The target is the UPF0225 protein Rmet_0111 from *Cupriavidus metallidurans*. Its binding site combines a long, proline-rich loop with neighbouring strands and a helix.

Target sequence: MTNKGRAGTGPAPCPCGNGAYDTCCGRFHRGEASPPTAEALMRSRYSAYVLGDVSWLRQTWHASTCPPDLSADPGTNWLGLTVKSHAQQDATHATVEFVARYKVGGRAHRLHELSRFVFESREPGEASRWLYVDGDLREPA

Starting antibody Fv: VH: QVQLVQSGAEVKKPGASVKVSCKASGYNFTVHKIHWVRQAPGQGLEWMGYINPYLGLTKYNEKFKGKATMTSDTSASTAYMELSSLRSDDTAVYYCARTSDKSAAFAYWGQGTTVTVSS VL: DIVMTQSPSTLSASVGDRVTITCKASQSVKKNLAWYQQKPGKAPKLLISDASTLQSGVPSRFSGSGSGTEFTLTISSLQPDDFATYFCQQHLETPWTFGQGTKLEIK

Predicted starting complex, target first:
């Protein structure tokens, strides 16, 4: 019953929880399409954290807030993502609220963030795209 | 104006532990790693590791694994480094540091915390 | 680990002198090289990043050059405020590593 009845094959699930990786976040990571919304971008960035894809994180990070020492941090066991809300304030500003769960060194952690996104060119002359800026971390009640 | 302000000097006996704090201000604390650098008396600088406050993820110089534990408290914009099982050769000044906005060079440093381990 | 080796370890010089400090890396760090100044009892101060980029507020008599494995910090006309210890540091990959330092003393 594993692999849905197909021997030795099966689509890899997308880390973000939205179906198969190749047709979800993978198409963004391969450059075949741009995330059409801030939520799609946020999901693709979560998947990049799971996969250690530092290049995707950097290219989708607003230049004003992108840390120059960004790196992959192996040893994180990602447990899942829940998107709480998605709001677009105007044509170029949006927020996404999410919870991501993960383990480090056997201890469970919860990342709860209200993230801010802008739709603009990352470099002069490039097409506009959704970019992550920063966010507010929320503590558990 | 990014600032990193560290806790005060500590005198400890061998076998004890110490926890040094580094309070950050002037930027979004979760956006940048906090690095720790040690300087033994009359010696050069050694990178000990970092914490990424966004996820609480750490990376340690292998030399300090098991000696140092790095944590952070995002609600207080504060990073911590705990040194366990102190020995006399742990006597040093311990700095926290952050990169500049555009380069992985350390543009911002705490004032340093002197830890003295003596019997 | 990338080993950073500075020379000389100690340098005696007079106000007005041109001073050169050399840093060698055990493997290429490209342009990922920083220089720091440290005075007794104080934290290091970043002077140069990316081999040659002068940091804001650092006097123009300081300059950096080099790429790959060999790098130079130059002070074109030494001032009294420049007597300190200088460190190079590679910022290409972890573990970040520093040179052993060059102490610049008044002659």
């Amino acid at each position: 019953m594993t692999n849905k009845g197909r021997a030795g094959t099966g689509p890899a699930p997308c880390p973000c929880g939205n179906g198969a990786y190749d047709t979800c976040c993978g198409r963004f990571h391969r450059g075949e399409a741009s995330p059409p919304t801030a939520e799609a971008l946020m999901r693709s960035r979560y998947s990049a954290y799971v996969l250690g894809d530092v290049s995707w994180l950097r290219q989708t990070w607003h230049a004003s807030t992108c840390p120059p020492d960004l790196s992959a941090d192996p040893g994180t066991n990602w447990l899942g993502l829940t998107v709480k809300s998605h709001a677009q304030q105007d044509a170029t500003h949006a927020t996404v609220e999410f919870v991501a769960r993960y383990k480090v060194g056997g201890r469970a952690h919860r990342l709860h963030e209200l993230s801010r996104f802008v739709f603009e060119s990352r470099e002069p002359g490039e097409a506009s795209r959704w970019l992550y800026v920063d966010g507010d971390l929320r503590e558990p009640a | 104006q990014v600032q990193l302000v560290q806790s005060g000097a500590e005198v400890k006996k061998p076998g004890a532990s110490v926890k040094v704090s580094c309070k950050a201000s002037g930027y979004n604390f979760t956006v940048h790693k906090i690095h720790w650098v040690r300087q033994a008396p009359g010696q050069g600088l050694e990178w000990m590791g970092y914490i990424n406050p966004y996820l609480g993820l750490t990376k340690y110089n292998e030399k300090f694994k098991g000696k140092a534990t790095m944590t952070s408290d995002t609600s207080a914009s504060t990073a911590y480094m705990e040194l366990s099982s102190l020995r006399s050769d742990d006597t040093a000044v311990y700095y926290c540091a952050r990169t500049s906005d555009k380069s992985a060079a350390f543009a911002y440093w705490g004032q340093g915390t002197t830890v003295t381990v003596s019997s | 680990d990338i080993v950073m080796t500075q020379s000389p370890s100690t340098l005696s010089a007079s106000v007005g002198d041109r001073v050169t400090i050399t840093c060698k890396a055990s493997q290429s760090v490209k342009k990922n090289l920083a220089w720091y100044q440290q005075k007794p009892g104080k934290a290091p101060k970043l002077l140069i990043s990316d081999a040659s980029t002068l940091q804001s507020g650092v006097p123009s008599r300081f300059s950096g050059s080099g790429s790959g494995t060999e790098f130079t910090l130059t002070i074109s006309s030494l001032q009294p405020d420049d007597f300190a210890t200088y460190f190079c540091q590679q910022h290409l990959e972890t573990p970040w590593t520093f040179g052993q330092g060059t102490k610049l003393e008044i002659k």

All structures and changes in binding described here are predicted, not measured. Numbering is sequential along each chain. Binder residues are marked VH or VL, and unmarked residues belong to the target.

Initially, VH Lys33, VH His35 and VH Tyr50 hydrogen-bond to the loop around Asp69, Ser71 and Asp73. VH Tyr54 rests against Leu111 and Glu113, and VH Leu55 against Tyr49, Trp78 and Tyr102. Each variant is built from and compared with the best design so far, called the baseline.

## Variant 1: VH H32R

The binder is modified through H32R, and its predicted affinity rises. In CDR-H1, histidine contacts Pro67, whereas arginine lies along Pro67 and Pro68 and hydrogen-bonds to the Thr65 backbone. Its longer reach appears to outweigh a lost bond between VH Tyr50 and Asp73. The replacement is kept.

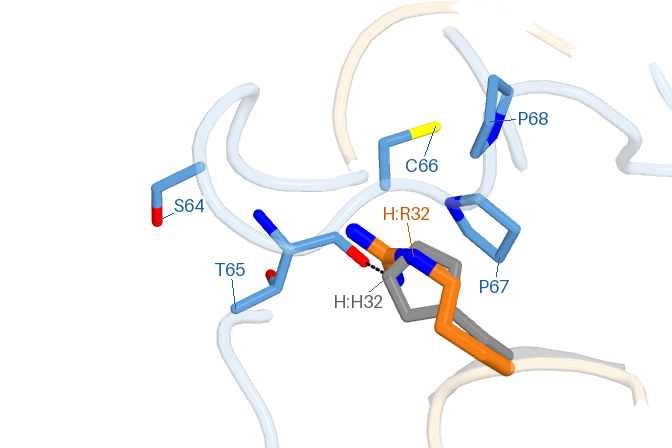
VH H32R beside Thr65, Pro67 and Pro68, with the old side chain gray, the new one orange and target residues blue. Each close-up shows one of several predicted models, with close polar atoms joined by dashes; only those that persist from model to model count as bonds in the text.

## Variant 2: VH N28D

Once N28D is introduced, the binder is expected to bind far more loosely. The CDR-H1 asparagine only grazes Gly135, and the aspartate variant has no reliably modelled complex. Added negative charge may be unwelcome at this acidic site, but the contacts do not explain so large a loss.

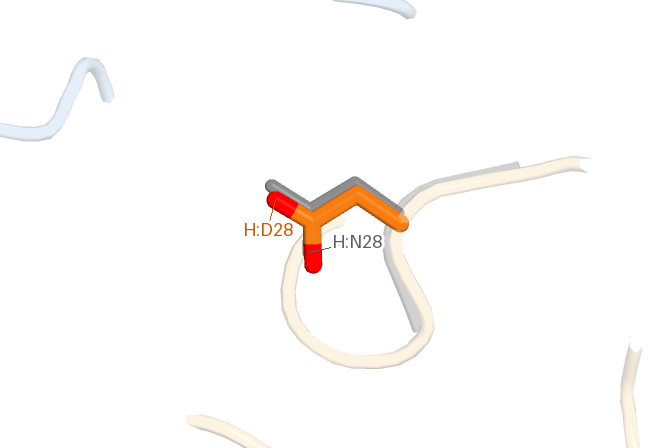
VH N28D, with the old binder overlaid on the new pose and no target residue near enough to draw.

## Variant 3: VH K33H + Y54F

For K33H + Y54F, the prediction is a large regression from the baseline. The CDR-H1 lysine hydrogen-bonds to Ser71 and the Asp69 backbone, and the CDR-H2 tyrosine to Glu113. Histidine is shorter and phenylalanine lacks the hydroxyl, so these bonds may fail. The new binding mode is uncertain, and this variant alone cannot apportion the loss.

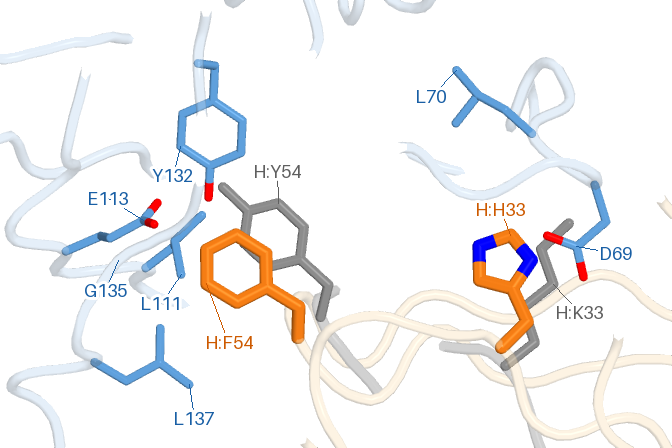
VH K33H + Y54F with Asp69, Leu70, Leu111 and Glu113.

## Variant 4: VH T99V

T99V is evaluated for its effect on binding, and the computed call is favorable. In the baseline, this CDR-H3 threonine only skims Pro68 and Asp69, whereas valine packs against them. VH Ala104 also settles onto Pro68 as VH Arg32 eases off it. A nonpolar group of similar size plausibly suits the proline ring better. Valine is carried forward.

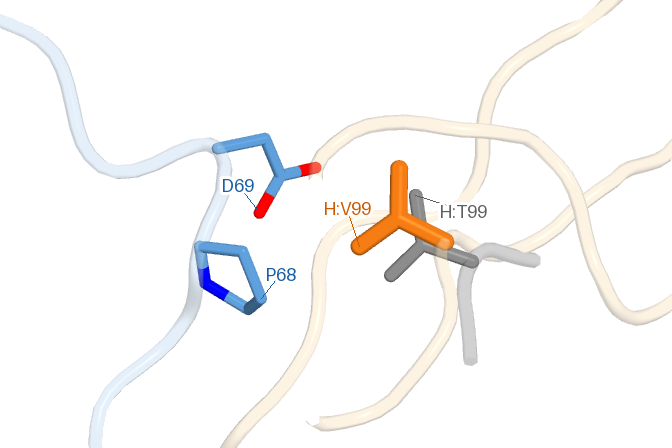
VH T99V with Pro68 and Asp69.

## Variant 5: VH T30F

With the binder altered by T30F, modelled affinity falls. Phenylalanine keeps the CDR-H1 threonine's contact with Leu137 and adds Leu111. Although hydrogen bonds form elsewhere, VH Tyr54 loses packing against Glu113 and Leu137, and VH Leu55 loses its backbone bond to Tyr102. The ring may displace its CDR-H2 neighbours.

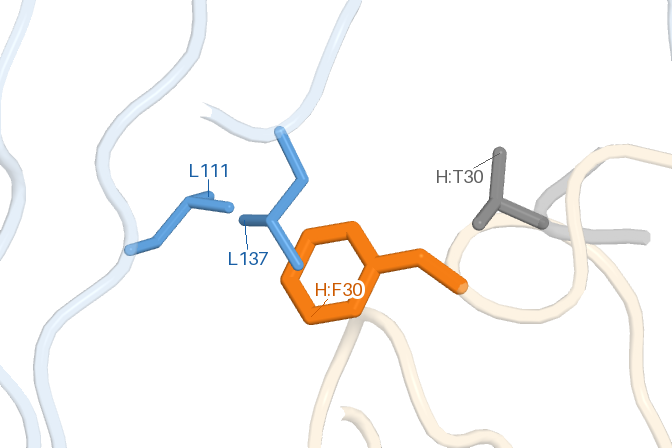
VH T30F with Leu111 and Leu137.

## Variant 6: VH G56L + T58A

With G56L + T58A in place, the binder is predicted to bind more tightly. In CDR-H2, VH Gly56 brushes Tyr102, and leucine extends this light contact to His109. VH position 58 makes no persistent contact before or after, and VH Leu55 loses its packing on Tyr49. These contacts do not explain the gain, and neither replacement can be credited alone. Both enter the baseline.

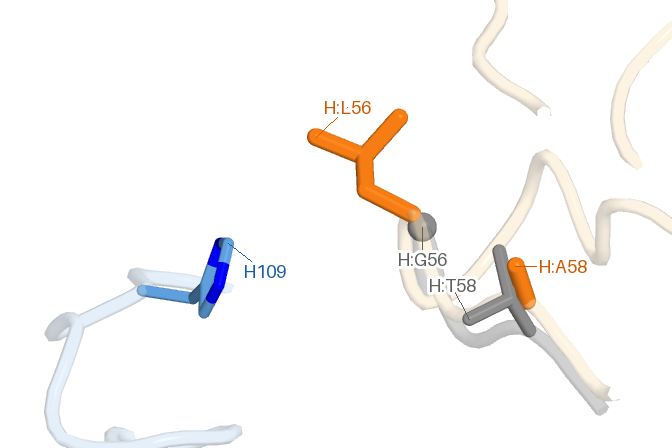
VH G56L + T58A with His109.

## Variant 7: VH D101L

D101L registers as a predicted regression from the baseline. Aspartate and leucine alike sit at the fringe of Cys66 and Pro68, so the hydrophobic side chain finds little to cover from this CDR-H3 position. Other residues gain contacts with Asp73 and Gly135, leaving the decline unexplained.

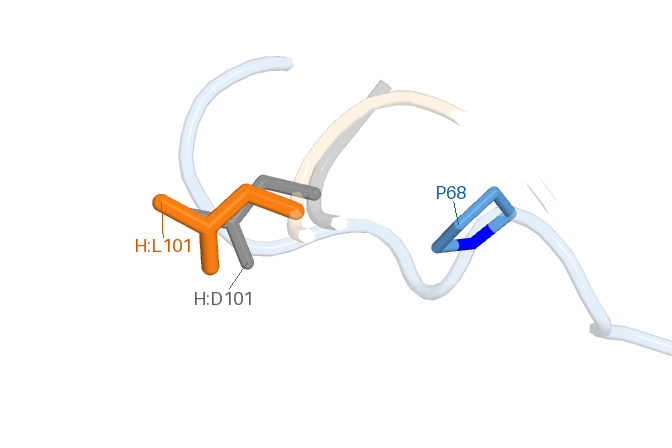
VH D101L with Pro68.

## Variant 8: VH R32Y + D101I

R32Y + D101I is assessed, and the predicted effect on binding is unfavorable. Tyrosine gives up arginine's Thr65 backbone bond and Pro67 packing for a glancing contact with Pro68. Isoleucine, like aspartate, stays peripheral to Cys66 and Pro68. Losing arginine is a plausible cause, although the replacements are not separated here.

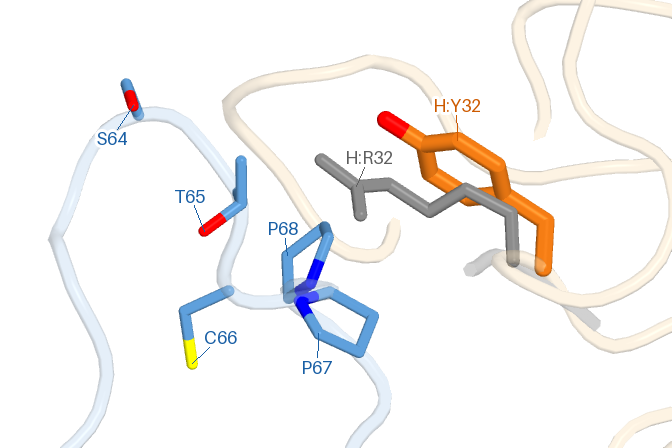
VH R32Y with the loop from Ser64 to Pro68.

## Variant 9: VH L55A + A104Y

The binder is modified through L55A + A104Y, and its expected affinity falls steeply. In the baseline, VH Leu55 nestles against Trp78 and Tyr102, and VH Ala104 against Pro68 and Asp69. The variant cannot be placed with confidence. Lost hydrophobic packing in CDR-H2, crowding in CDR-H3, or both could be responsible.

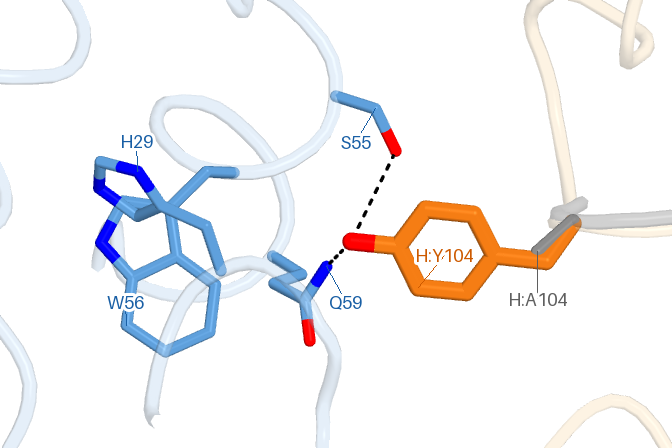
VH A104Y with His29, Ser55, Trp56 and Gln59, the old binder overlaid on the new pose.

## Variant 10: VH K33N

Once K33N is made, modelled binding is looser. Asparagine contacts and hydrogen-bonds to Asp69 but does not reproduce lysine's bonds to Ser71 and the Asp69 backbone. VH Leu55 also loses its packing against Trp78. Lysine's length and positive charge probably suit this acidic loop better.

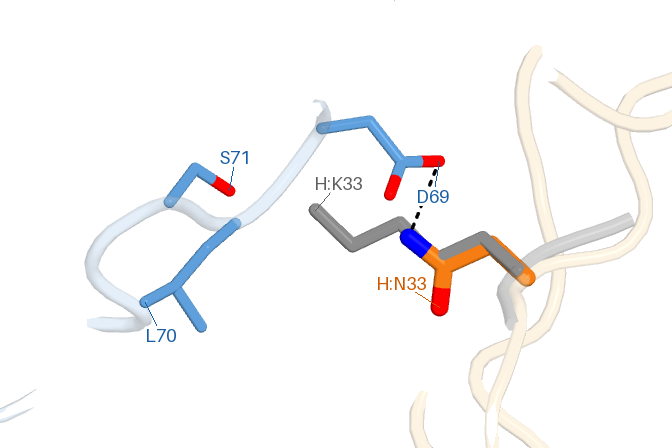
VH K33N with Asp69, Leu70 and Ser71.

## Variant 11: VH L56M

For L56M, the prediction is essentially no change from the baseline. Methionine packs against His109, which leucine only brushes, and VH Leu57 gains contact with Gly75 and Thr76. The extra packing brings no clear benefit, so leucine stays.

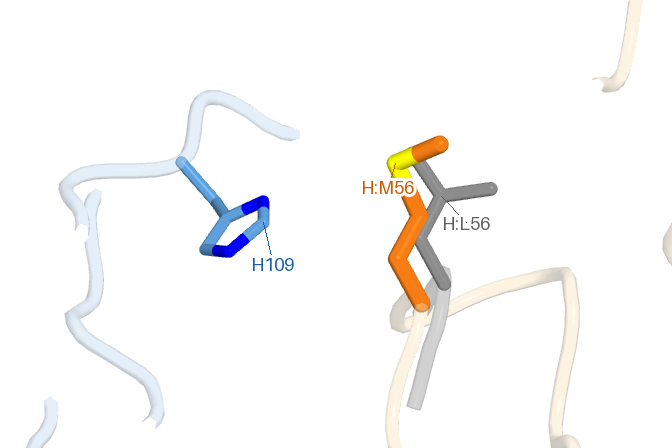
VH L56M with His109.

## Variant 12: VH K33H

K33H is evaluated alone, and the computed call is unfavorable. Histidine rests on Asp69 without lysine's hydrogen bonds. VH Tyr50 also loses its bond to Ser71, and VL Trp96 its packing on Asp69. The decline is smaller than with K33H + Y54F, suggesting that the tyrosine hydroxyl matters too, although the baselines differ.

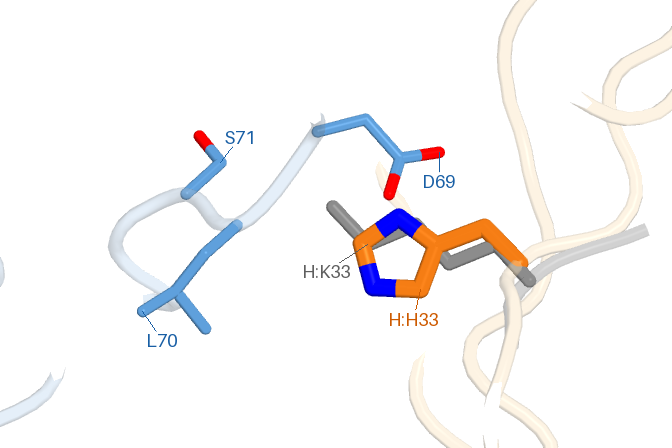
VH K33H with Asp69, Leu70 and Ser71.

## Variant 13: VH L57T

With the binder altered by L57T, predicted affinity rises. Threonine preserves the CDR-H2 leucine's packing against Asp73 and Val104 and adds a hydrogen bond to Asp73. VH Asn52 also bonds to Asp73, and VH Leu55 regains Tyr49. A hydroxyl paired with a methyl group seems well matched to this partly charged, partly nonpolar surface. Threonine is retained.

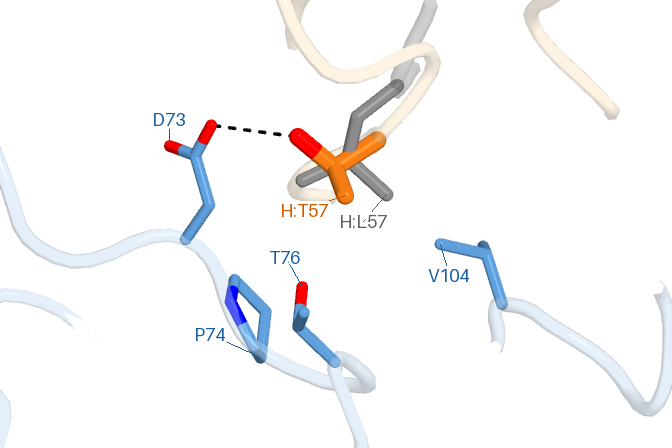
VH L57T with Asp73, Pro74, Thr76 and Val104.

## Variant 14: VH V99H

With V99H in place, the binder is expected to bind much more loosely. Valine fits against Pro68 and Asp69, whereas histidine yields no dependable model of the complex. A position that accepts threonine and prefers valine probably lacks room for the larger polar ring.

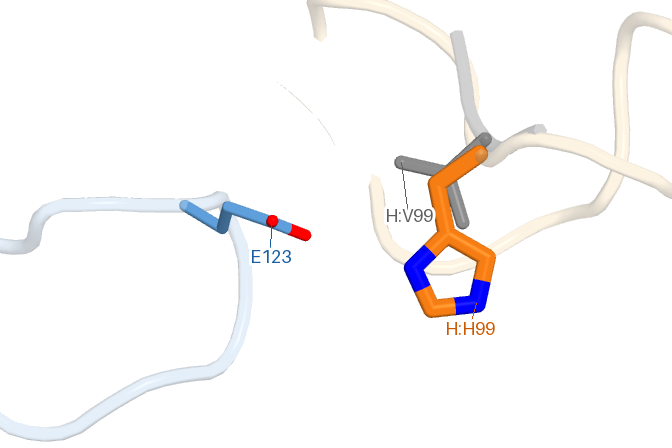
VH V99H with Glu123, the old binder overlaid on the new pose.

## Variant 15: VH Y54W

Y54W registers as a computed regression from the baseline. Tryptophan retains the Glu113 hydrogen bond and Leu111 contact, trading packing on Glu113 for Tyr49 and Leu137. Meanwhile, VH Leu55 loses Tyr49 and VH Lys59 loses Pro74. The larger ring may gain its contacts at its neighbours' expense.

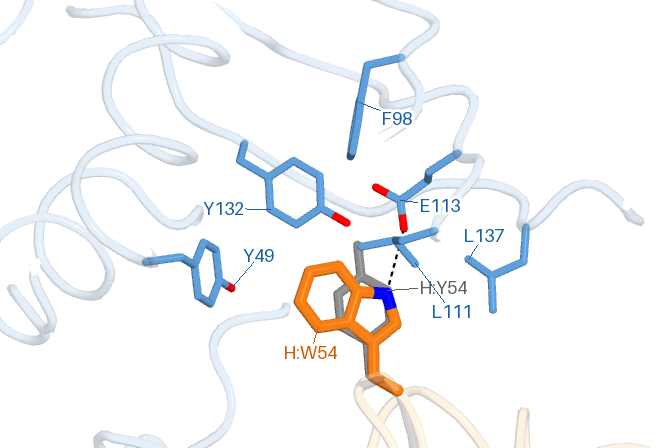
VH Y54W with Tyr49, Leu111, Glu113 and Leu137.

## Variant 16: VH R32Q

R32Q is assessed, and the predicted effect on binding is unfavorable. In this baseline, arginine only skirts Thr65, Pro67 and Pro68, and glutamine is similarly loose against Pro67, Pro68 and Asp69. The cost may instead reflect the missing positive charge or the accompanying loss of VH Leu55 packing against Tyr102.

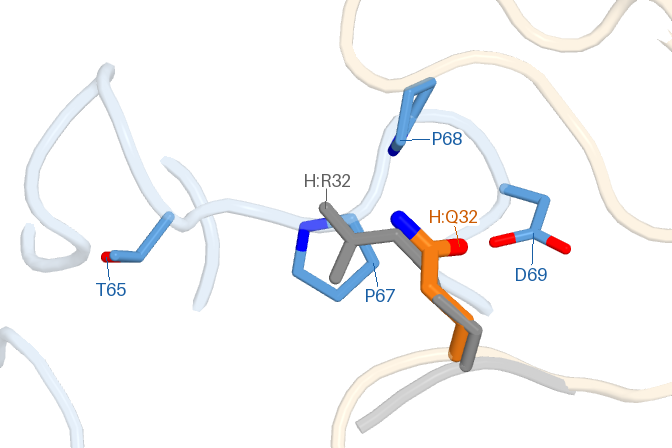
VH R32Q with Thr65, Pro67, Pro68 and Asp69.

## Variant 17: VH S103P

The binder is modified through S103P, and its modelled affinity falls. Serine and proline both make marginal contact with Pro68. Contacts appear elsewhere with Ala63 and Pro140, but CDR-H2 loses some packing against Asp73, Glu113 and Tyr49. Proline may constrain the CDR-H3 backbone and so shift the wider interface.

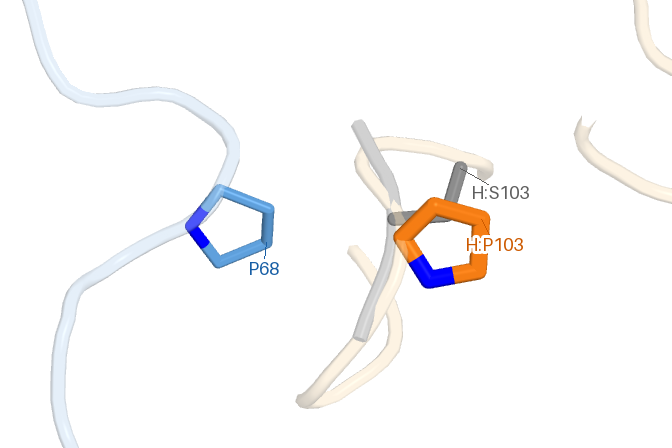
VH S103P with Pro68.

## Variant 18: VH T57I

Once T57I is introduced, predicted binding is looser. Isoleucine still lies against Asp73 and Val104, but threonine's hydrogen bond to Asp73 disappears, along with those from VH Tyr50 and VH Asn52. Since leucine and isoleucine both trail threonine, the hydroxyl is the likely advantage.

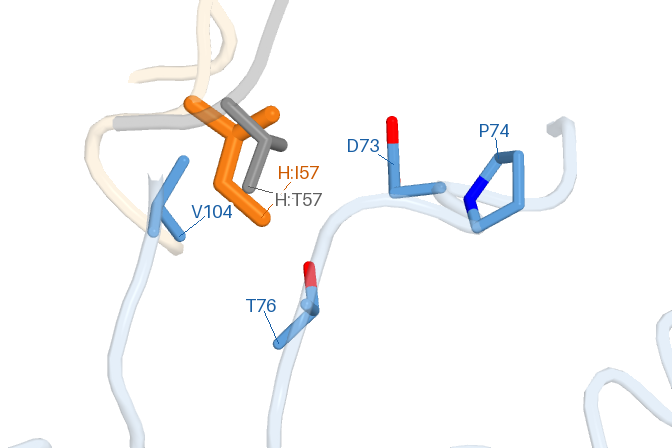
VH T57I with Asp73, Pro74, Thr76 and Val104.

## Resulting design and target preferences

The best design overall is variant 13, carrying VH H32R + G56L + L57T + T58A + T99V. It is predicted to bind far better than the start, and its interface is modelled with confidence.

Final sequence: VH: QVQLVQSGAEVKKPGASVKVSCKASGYNFTVRKIHWVRQAPGQGLEWMGYINPYLLTAKYNEKFKGKATMTSDTSASTAYMELSSLRSDDTAVYYCARVSDKSAAFAYWGQGTTVTVSS VL: DIVMTQSPSTLSASVGDRVTITCKASQSVKKNLAWYQQKPGKAPKLLISDASTLQSGVPSRFSGSGSGTEFTLTISSLQPDDFATYFCQQHLETPWTFGQGTKLEIK

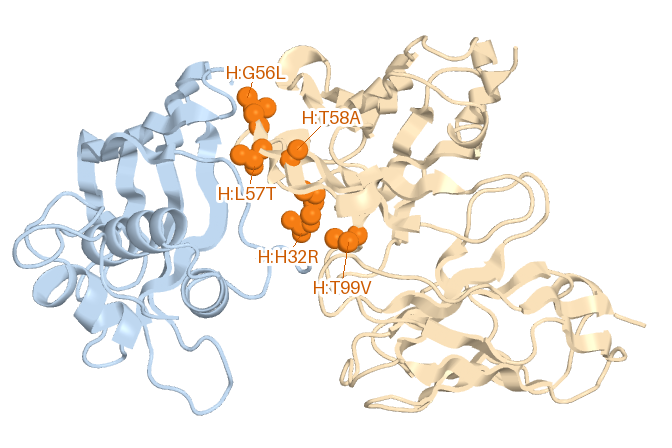
The whole final complex, with the target pale blue, the binder pale orange and side chains that differ from the start as orange spheres.

Along the target's acidic loop, the predictions favor hydrogen-bond donors and positive charge. Lysine at VH 33 and arginine at VH 32 are preferred, with threonine at VH 57 facing Asp73 and support from VH His35, VH Tyr50 and VH Asn52. Around Pro68, they favor compact nonpolar side chains such as VH Val99 and VH Ala104, with VL Trp96 against the adjacent Asp69. On the strands, they favor tyrosine at VH 54 for Glu113 and leucine at VH 55 for the aromatic patch of Trp78, Tyr102 and helical Tyr49. Leucine and methionine serve about equally at VH 56.

The predictions argue against bulkier rings at VH 30, 54 and 99, aspartate at VH 28, leucine at VH 101 and proline at VH 103. Added packing tends not to help when it costs a hydrogen bond or unseats a neighbour.